The target was a putative acetyltransferase from Lactobacillaceae, with the sequence: MNKTDNKQTSHISIRNANIADLTAILNIEKLGFTAEEAGTKLQYIERLKKLKETFLVGVVNNQVVGFIVGPVVQEDRIADWMYEEIREQDIVGGNQMVLTIAVDPTFQGFHIGSQLLDAFYNKAKTQNSKTIALTCLEKNIAFYEKNGYKNMGQSLSNHAGEIWYDLIKKVR

The starting design was a minibinder of 64 residues: SKELIEYRDKFLKEYDKGYDSGIKVLRDMAKRFGVTEEEFEELFEEYKDDIVDLFLFIVVKINQ

Predicted structure:
Amino acid sequence: MNKTDNKQTSHISIRNANIADLTAILNIEKLGFTAEEAGTKLQYIERLKKLKETFLVGVVNNQVVGFIVGPVVQEDRIADWMYEEIREQDIVGGNQMVLTIAVDPTFQGFHIGSQLLDAFYNKAKTQNSKTIALTCLEKNIAFYEKNGYKNMGQSLSNHAGEIWYDLIKKVR
Amino acid sequence: SKELIEYRDKFLKEYDKGYDSGIKVLRDMAKRFGVTEEEFEELFEEYKDDIVDLFLFIVVKINQ
Repeated sequence: MNKTDNKQTSHISIRNANIADLTAILNIEKLGFTAEEAGTKLQYIERLKKLKETFLVGVVNNQVVGFIVGPVVQEDRIADWMYEEIREQDIVGGNQMVLTIAVDPTFQGFHIGSQLLDAFYNKAKTQNSKTIALTCLEKNIAFYEKNGYKNMGQSLSNHAGEIWYDLIKKVR
Repeated sequence: SKELIEYRDKFLKEYDKGYDSGIKVLRDMAKRFGVTEEEFEELFEEYKDDIVDLFLFIVVKINQ
């Protein structure tokens, strides 16, 4: 019997985000990240518009409690420009980036983050992406490794002036 | 809120100790944040067999 199963809810639904979710997304972003890490309102409006197929929300009883978003790109790793702009979405043989994954702090500890990662993996698989790539702080490496990501070492990214590690999961 | 997160932490710790300990935290939380006794009992009867869902739906009720 797996202890993670005892705290996982079956009442989360995961769907594509839409503009009506903007206020909830911004609130979760503000609660989960420093001002230097957090994306702006304008950035999230652009992401909702341009990343429709790879912007997912998790919902509990009509409340958005978490989200995951990122572009499909040709690069192998997260680069700092990806937080600032969205280039043409070319999904043939590309790599799925996770720019942000966030869960409302009150809803953390119930494996919602893992469920968002699983949904993102399935989306990447249906779009024939090669990998999913992200960066994370050292304290989060164990979480991603438990979810099948490989630690590729310290990233070149210096977003928000922090030390990041590249984590990659093979899709195909 | 900060206080609600403190209740989430307390719930997670008390639930590991046992069902009754977890339920006590949820009842205290519901009362603290203005969920009526009637509303709590409705949620309890629906979700008493899955205490994690009970927590989640109480928080959703609080956010309404």

The site centred on target residues P105, T106 and F107, which lay in a helix, and F110 in the following loop. Nearby lay target V60, N61 and Q63, and an N-terminal stretch from K7 to H11. The binder met this surface with its first and fourth helices. All structures and effects on binding described here were computed, not measured. Each variant was compared with the working design, meaning the best design up to that point.

The first variant combined I to A at position 5, in helix 1, with Y to K at position 47, in helix 3. It was expected to be a weaker binder. Binder I5 had rested against target P105 and Y47 had grazed target H11, whereas neither new residue held a contact. Binder L56 gained target V60, but helix 1 lost contacts with target F110 and K7. That helix may have loosened, although the effects of the two replacements could not be separated.

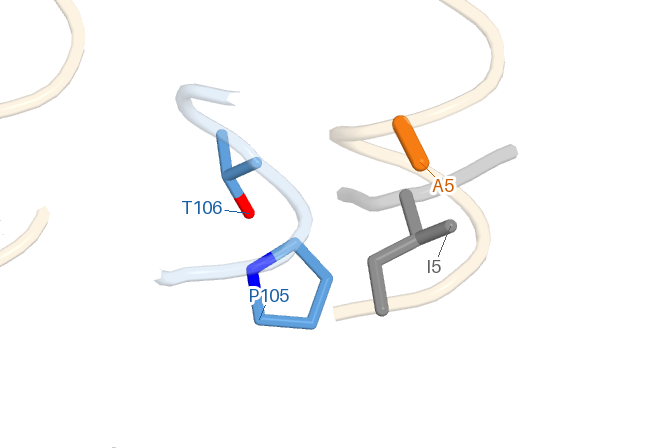
I to A at position 5 beside target P105 and T106, with the old side chain in gray, the new one in orange and the target's residues in blue. Throughout, dashed lines are the polar contacts of just the one model drawn; only those that persist from model to model count as bonds in the text.

Replacing N with H at position 63, in helix 4, gave a weaker predicted binder. Binder N63 had both hydrogen-bonded to target Q63 and packed against it. Histidine kept only the hydrogen bond, so its ring perhaps fitted less snugly than the small amide.

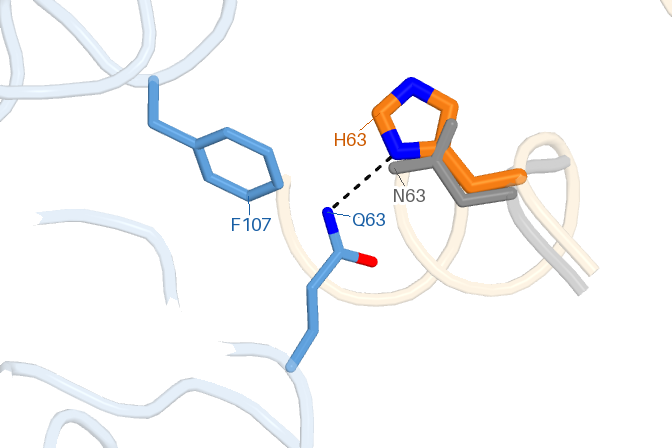
N to H at position 63, with target Q63 and F107.

With R to E at position 8, in helix 1, the design was expected to be a far weaker binder. Binder R8 had hydrogen-bonded to the backbone of target P105 and Q108 while lying against F110. The variant could not be placed reliably on the target. Glutamate is shorter, negatively charged and unable to donate hydrogen bonds to backbone carbonyls, which probably accounted for the loss.

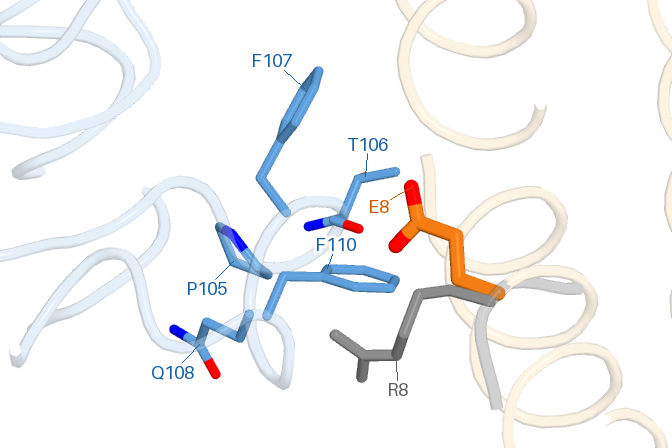
R to E at position 8, laid onto the earlier design's pose, with target P105, Q108 and F110.

I to F at position 5 was expected to weaken binding. The isoleucine had packed against the ring of target P105, and with phenylalanine the binder's position became uncertain. An aromatic side chain may have been too bulky, but there were no dependable contacts to confirm this.

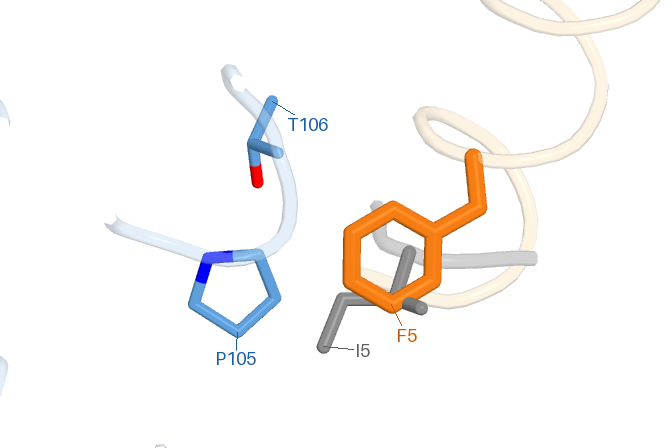
I to F at position 5, near target P105 and T106.

The next variant paired F to Y at position 11, in helix 1, with V to L at position 52, in helix 4. The prediction was a weaker binder. Both original residues had touched target F110, and V52 also reached target K7. No trustworthy pose emerged for the variant. Either the added hydroxyl or the longer aliphatic chain could have disturbed the packing around F110.

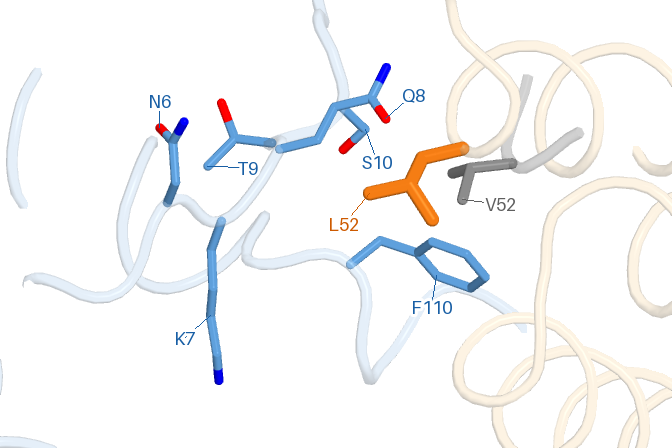
V to L at position 52, with target N6 through S10 and F110.

N to K at position 63 left expected binding about the same. Lysine gave up the contacts with target Q63, formed a salt bridge with target D104 and lay against F107. One set of interactions apparently compensated for the other, and the working design kept N63.

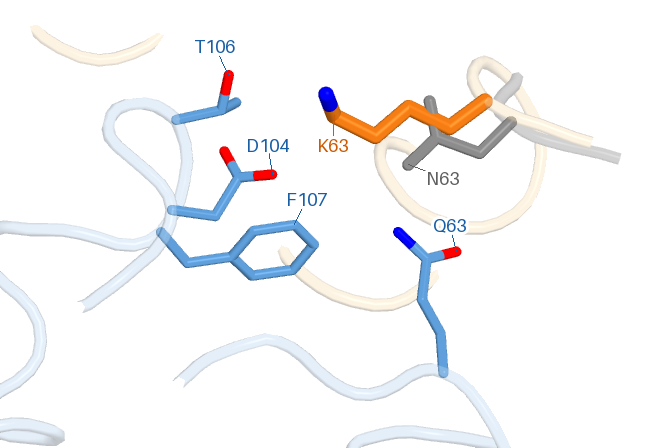
N to K at position 63, among target Q63, D104, T106 and F107.

A variant with D to L at position 16, in helix 1, was expected to bind about as well as the working design. The salt bridge from binder D16 to target K7 disappeared, as did the contact of binder L12 with that lysine, and the new leucine found no lasting partner. Exposed salt bridges often contribute little because water competes for both charges, which may have applied here.

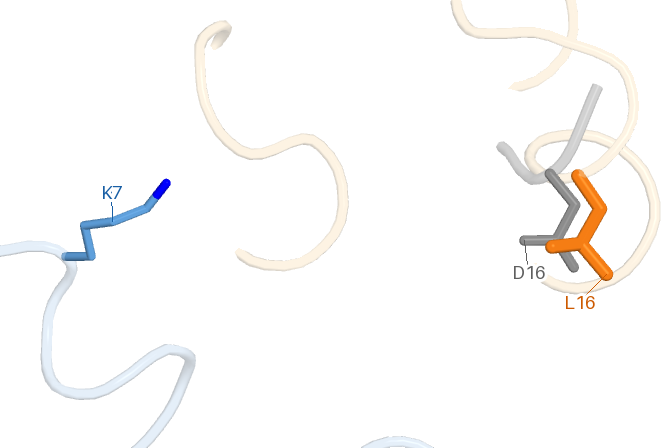
D to L at position 16, with target K7.

Two replacements in helix 1, L to V at position 4 and L to G at position 12, together gave a far weaker predicted binder. Binder L4 had covered target T106, and L12 had touched target K7 and F110. The variant had no reliable placement. Both replacements removed nonpolar surface, and glycine also tends to destabilize helices, but neither could be blamed individually.

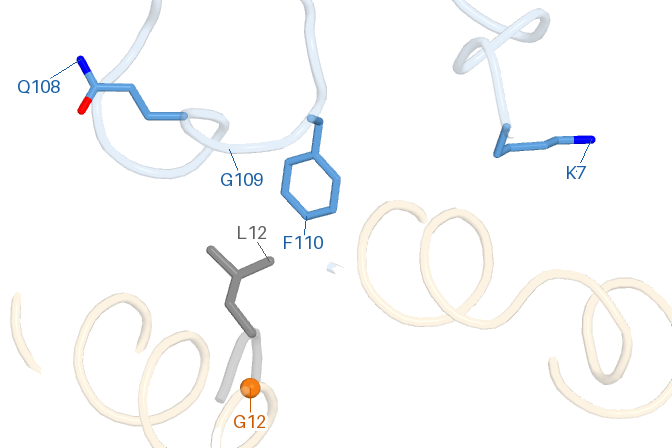
L to G at position 12, with target K7, Q108, G109 and F110.

Changing Y to S at position 15, in helix 1, made little difference to predicted binding. The tyrosine had only brushed target N6 and K7, and serine made no persistent contact, so there was probably little to lose. The starting sequence remained the working design.

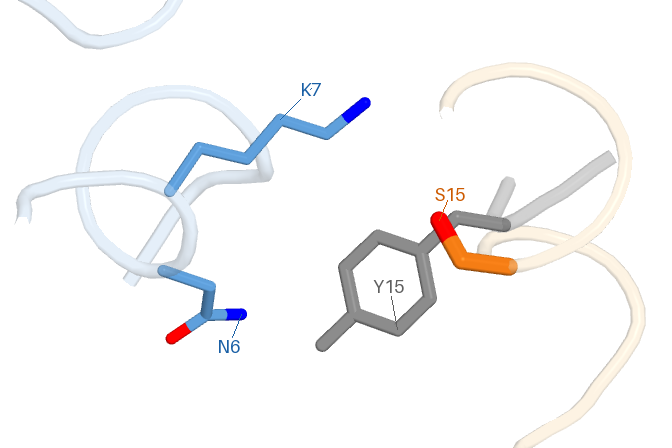
Y to S at position 15, near target N6 and K7.

With D to M at position 53, in helix 4, the variant was expected to be a stronger binder, and it became the working design. Aspartate had hydrogen-bonded to target T9 and H11, whereas methionine packed against target S10. Binder L56 gained a contact with target V60, while binder L12 and V52 lost theirs with target K7. Removing a charge that was costly to bury may have outweighed the lost hydrogen bonds and let the helix settle differently.

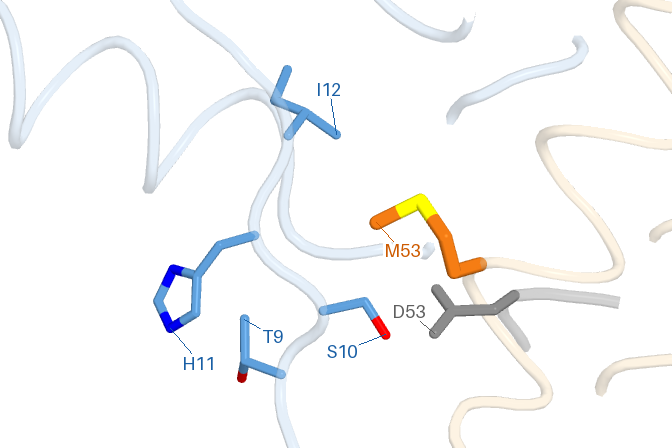
D to M at position 53, alongside target T9, S10, H11 and I12.

On this new background, N to R at position 63 was expected to be neither a stronger nor a weaker binder and was not kept. Like lysine, arginine exchanged the contacts with target Q63 for a salt bridge to target D104, again apparently an even trade.

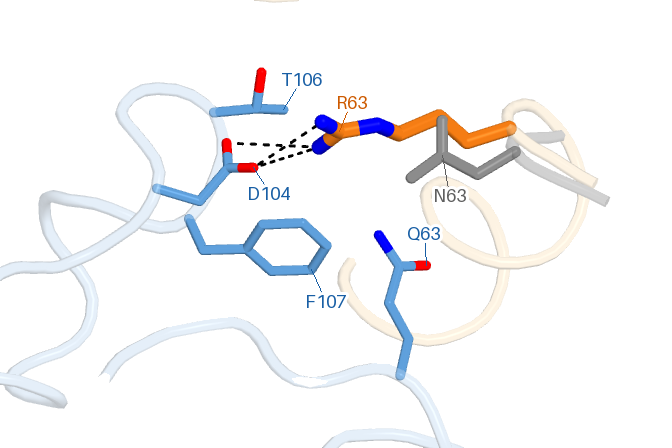
N to R at position 63, with target Q63, D104, T106 and F107.

K to E at position 24, in helix 2, left the prediction essentially unchanged. Neither residue held a contact with the target, which probably explained why reversing the charge was tolerated. Binder Y15 picked up a contact with target K7 to no evident benefit, and K24 stayed.

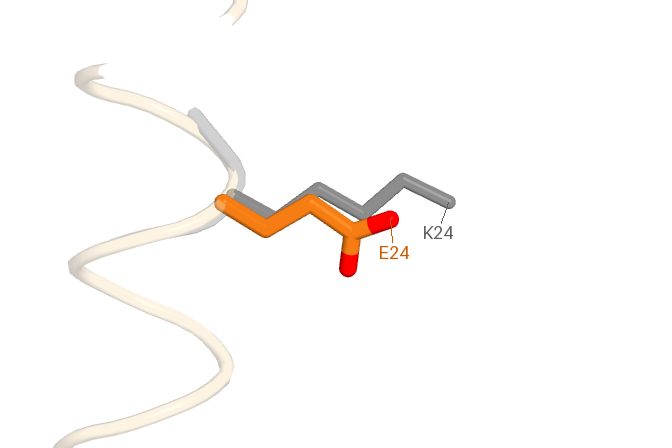
K to E at position 24, with no target residue close enough to draw.

M to L at position 53 was then combined with N to H at position 63. A far weaker binder was expected. Leucine only skimmed target S10, where methionine had packed, while histidine retained both the hydrogen bond and the packing with target Q63. Histidine alone had been unfavorable earlier and may have contributed, but these small contact changes did not explain so large a loss.

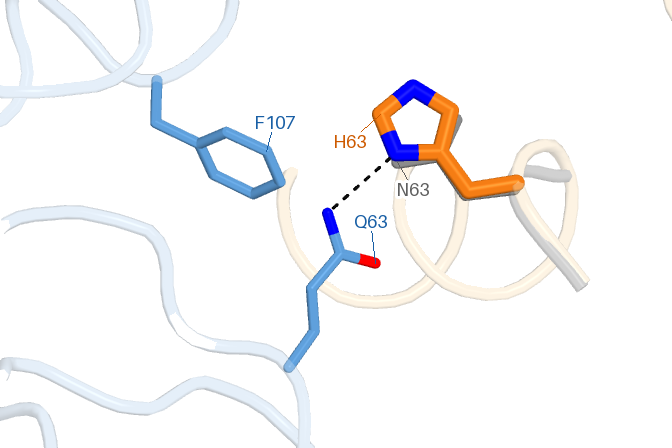
N to H at position 63 in the double variant, beside target Q63 and F107.

N to T at position 63 was expected to make a weaker binder. Threonine lost the hydrogen bond to target Q63 and scarcely reached that residue, and binder V60 lost its contact with target N61. The short, branched side chain probably could not put its polar group where the amide had been.

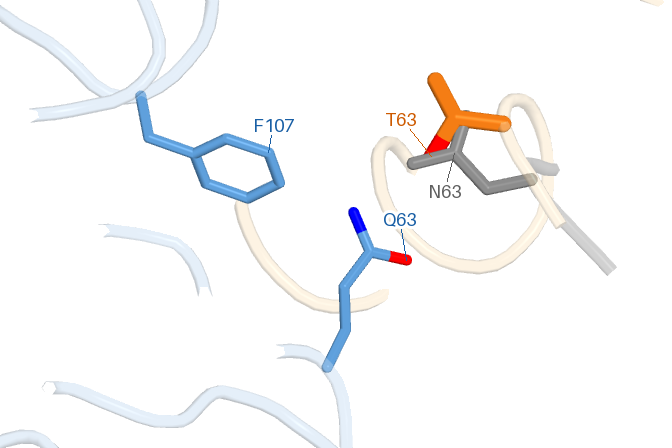
N to T at position 63, near target Q63 and F107.

After F to M at position 55, in helix 4, predicted binding was comparable, and the working design retained F55. Both side chains lay against target F110, suggesting that this position needed nonpolar bulk but not necessarily an aromatic ring.

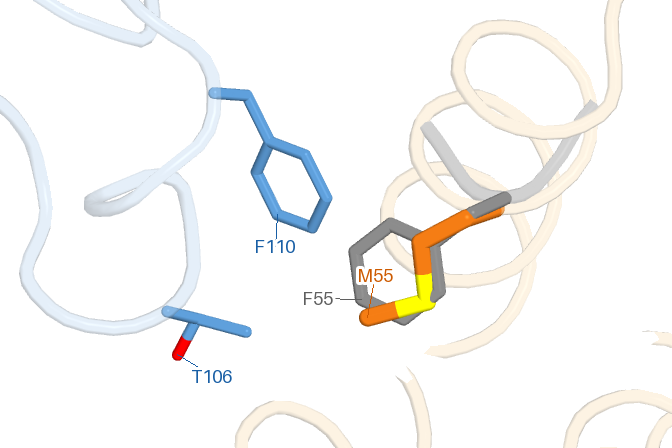
F to M at position 55, with target T106 and F110.

The variant carrying L to T at position 4 was expected to bind more weakly. Threonine still touched target T106, as leucine had, so no lost partner explained the result. The smaller, more polar side chain may have buried less nonpolar surface or supported the helix less well.

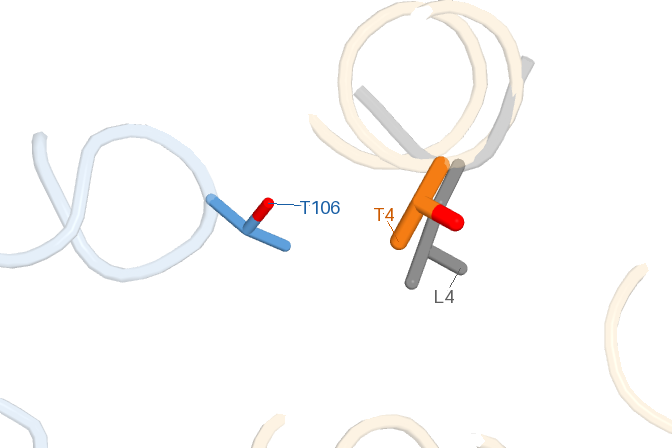
L to T at position 4, beside target T106.

F to N at position 57, in helix 4, gave a stronger predicted binder and was carried forward. Phenylalanine had been packing against target V60 and N61. Asparagine made only glancing contact with them, and binder V60 also lost target N61. The contacts thus did not explain the gain, though a large nonpolar ring may have been poorly suited to this partly polar spot.

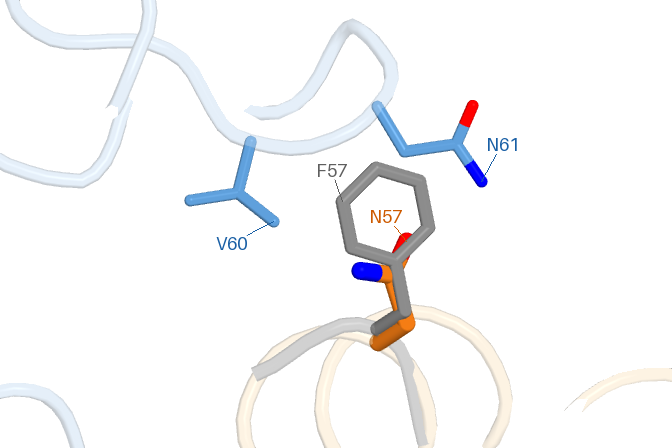
F to N at position 57, with target V60 and N61.

L to M at position 56, in helix 4, came together with N to R at position 63. This variant was expected to be a stronger binder and became the working design. Leucine had touched target V60, F107 and F110, and the longer, flexible methionine kept these while also reaching target I12 and I112. Arginine left target Q63 for a salt bridge with D104 and a hydrogen bond with T106, and binder V60 lost target F107. Because arginine alone had been neutral on an earlier background, fuller occupation of the hydrophobic pocket was a plausible cause, but M56 was never tested separately.

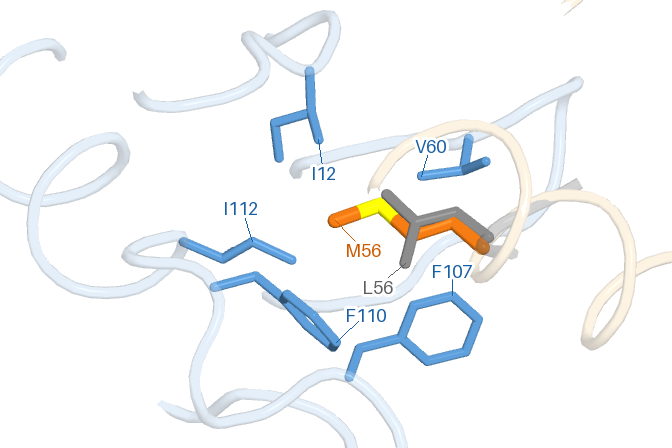
L to M at position 56, among target I12, V60, F107, F110 and I112.

Combining V to K at position 60, in helix 4, with R to H at position 63 was expected to produce a far weaker binder. Binder V60 had packed against target V60 and Q63, whereas lysine merely grazed target N61 and Q63. Histidine lost arginine's bonds to target D104 and T106. The binder also shifted: its R8, L12 and M53 gained contacts with target T106, G109 and V60, respectively, but its M56 lost target I12, F110 and I112. Either replacement, or both, may have drawn the methionine partly out of its pocket.

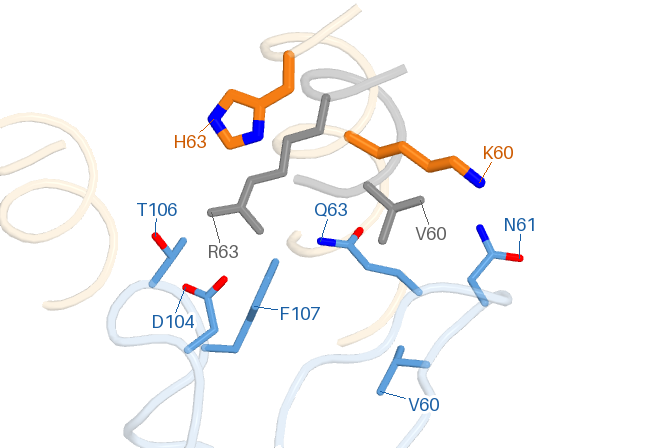
V to K at position 60 and R to H at position 63, with target V60, N61, Q63, D104, T106 and F107.

The best design overall therefore carried D to M at position 53, L to M at position 56, F to N at position 57 and N to R at position 63. Its interface was modelled with confidence, and it was expected to be a far stronger binder than the start. Its sequence was: SKELIEYRDKFLKEYDKGYDSGIKVLRDMAKRFGVTEEEFEELFEEYKDDIVMLFMNIVVKIRQ

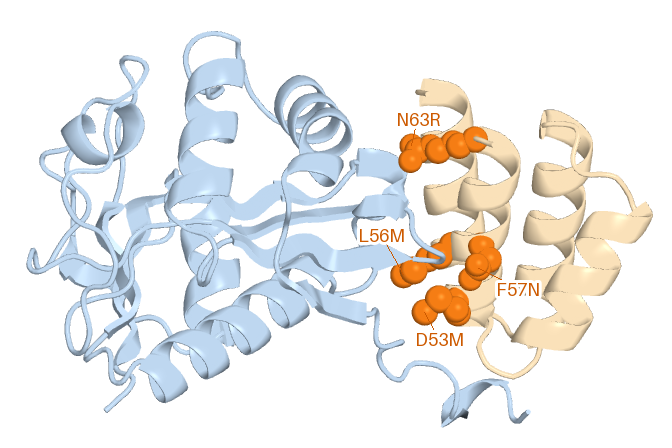
The whole final complex, with the target in pale blue, the binder in pale orange and the side chains that differ from the start as orange spheres.

Against this target, the predictions favored a binder that enclosed target F110 and F107 in nonpolar side chains and added a few well-placed polar groups. In helix 1, binder R8 supplied hydrogen bonds to the target backbone, L4 and I5 covered target T106 and P105, and F11 and L12 met target F110. In helix 4, binder V52, F or M at 55, V59 and V60 continued the nonpolar face, with M56 reaching toward target I12 and I112. Methionine was preferred to aspartate at binder position 53, although its packing against target S10 did not persist in the final complex, and asparagine was preferred to phenylalanine at 57. Position 63 suited either an amide directed at target Q63 or a long, positive side chain reaching target D104, while binder positions 15, 16 and 24 tolerated the replacements tried.

The predictions disfavored glutamate at binder position 8, threonine at 4, phenylalanine at 5, and histidine or threonine at 63. Replacements such as alanine at 5, glycine at 12 and lysine at 60 also looked best avoided, though the evidence against them came only from double variants.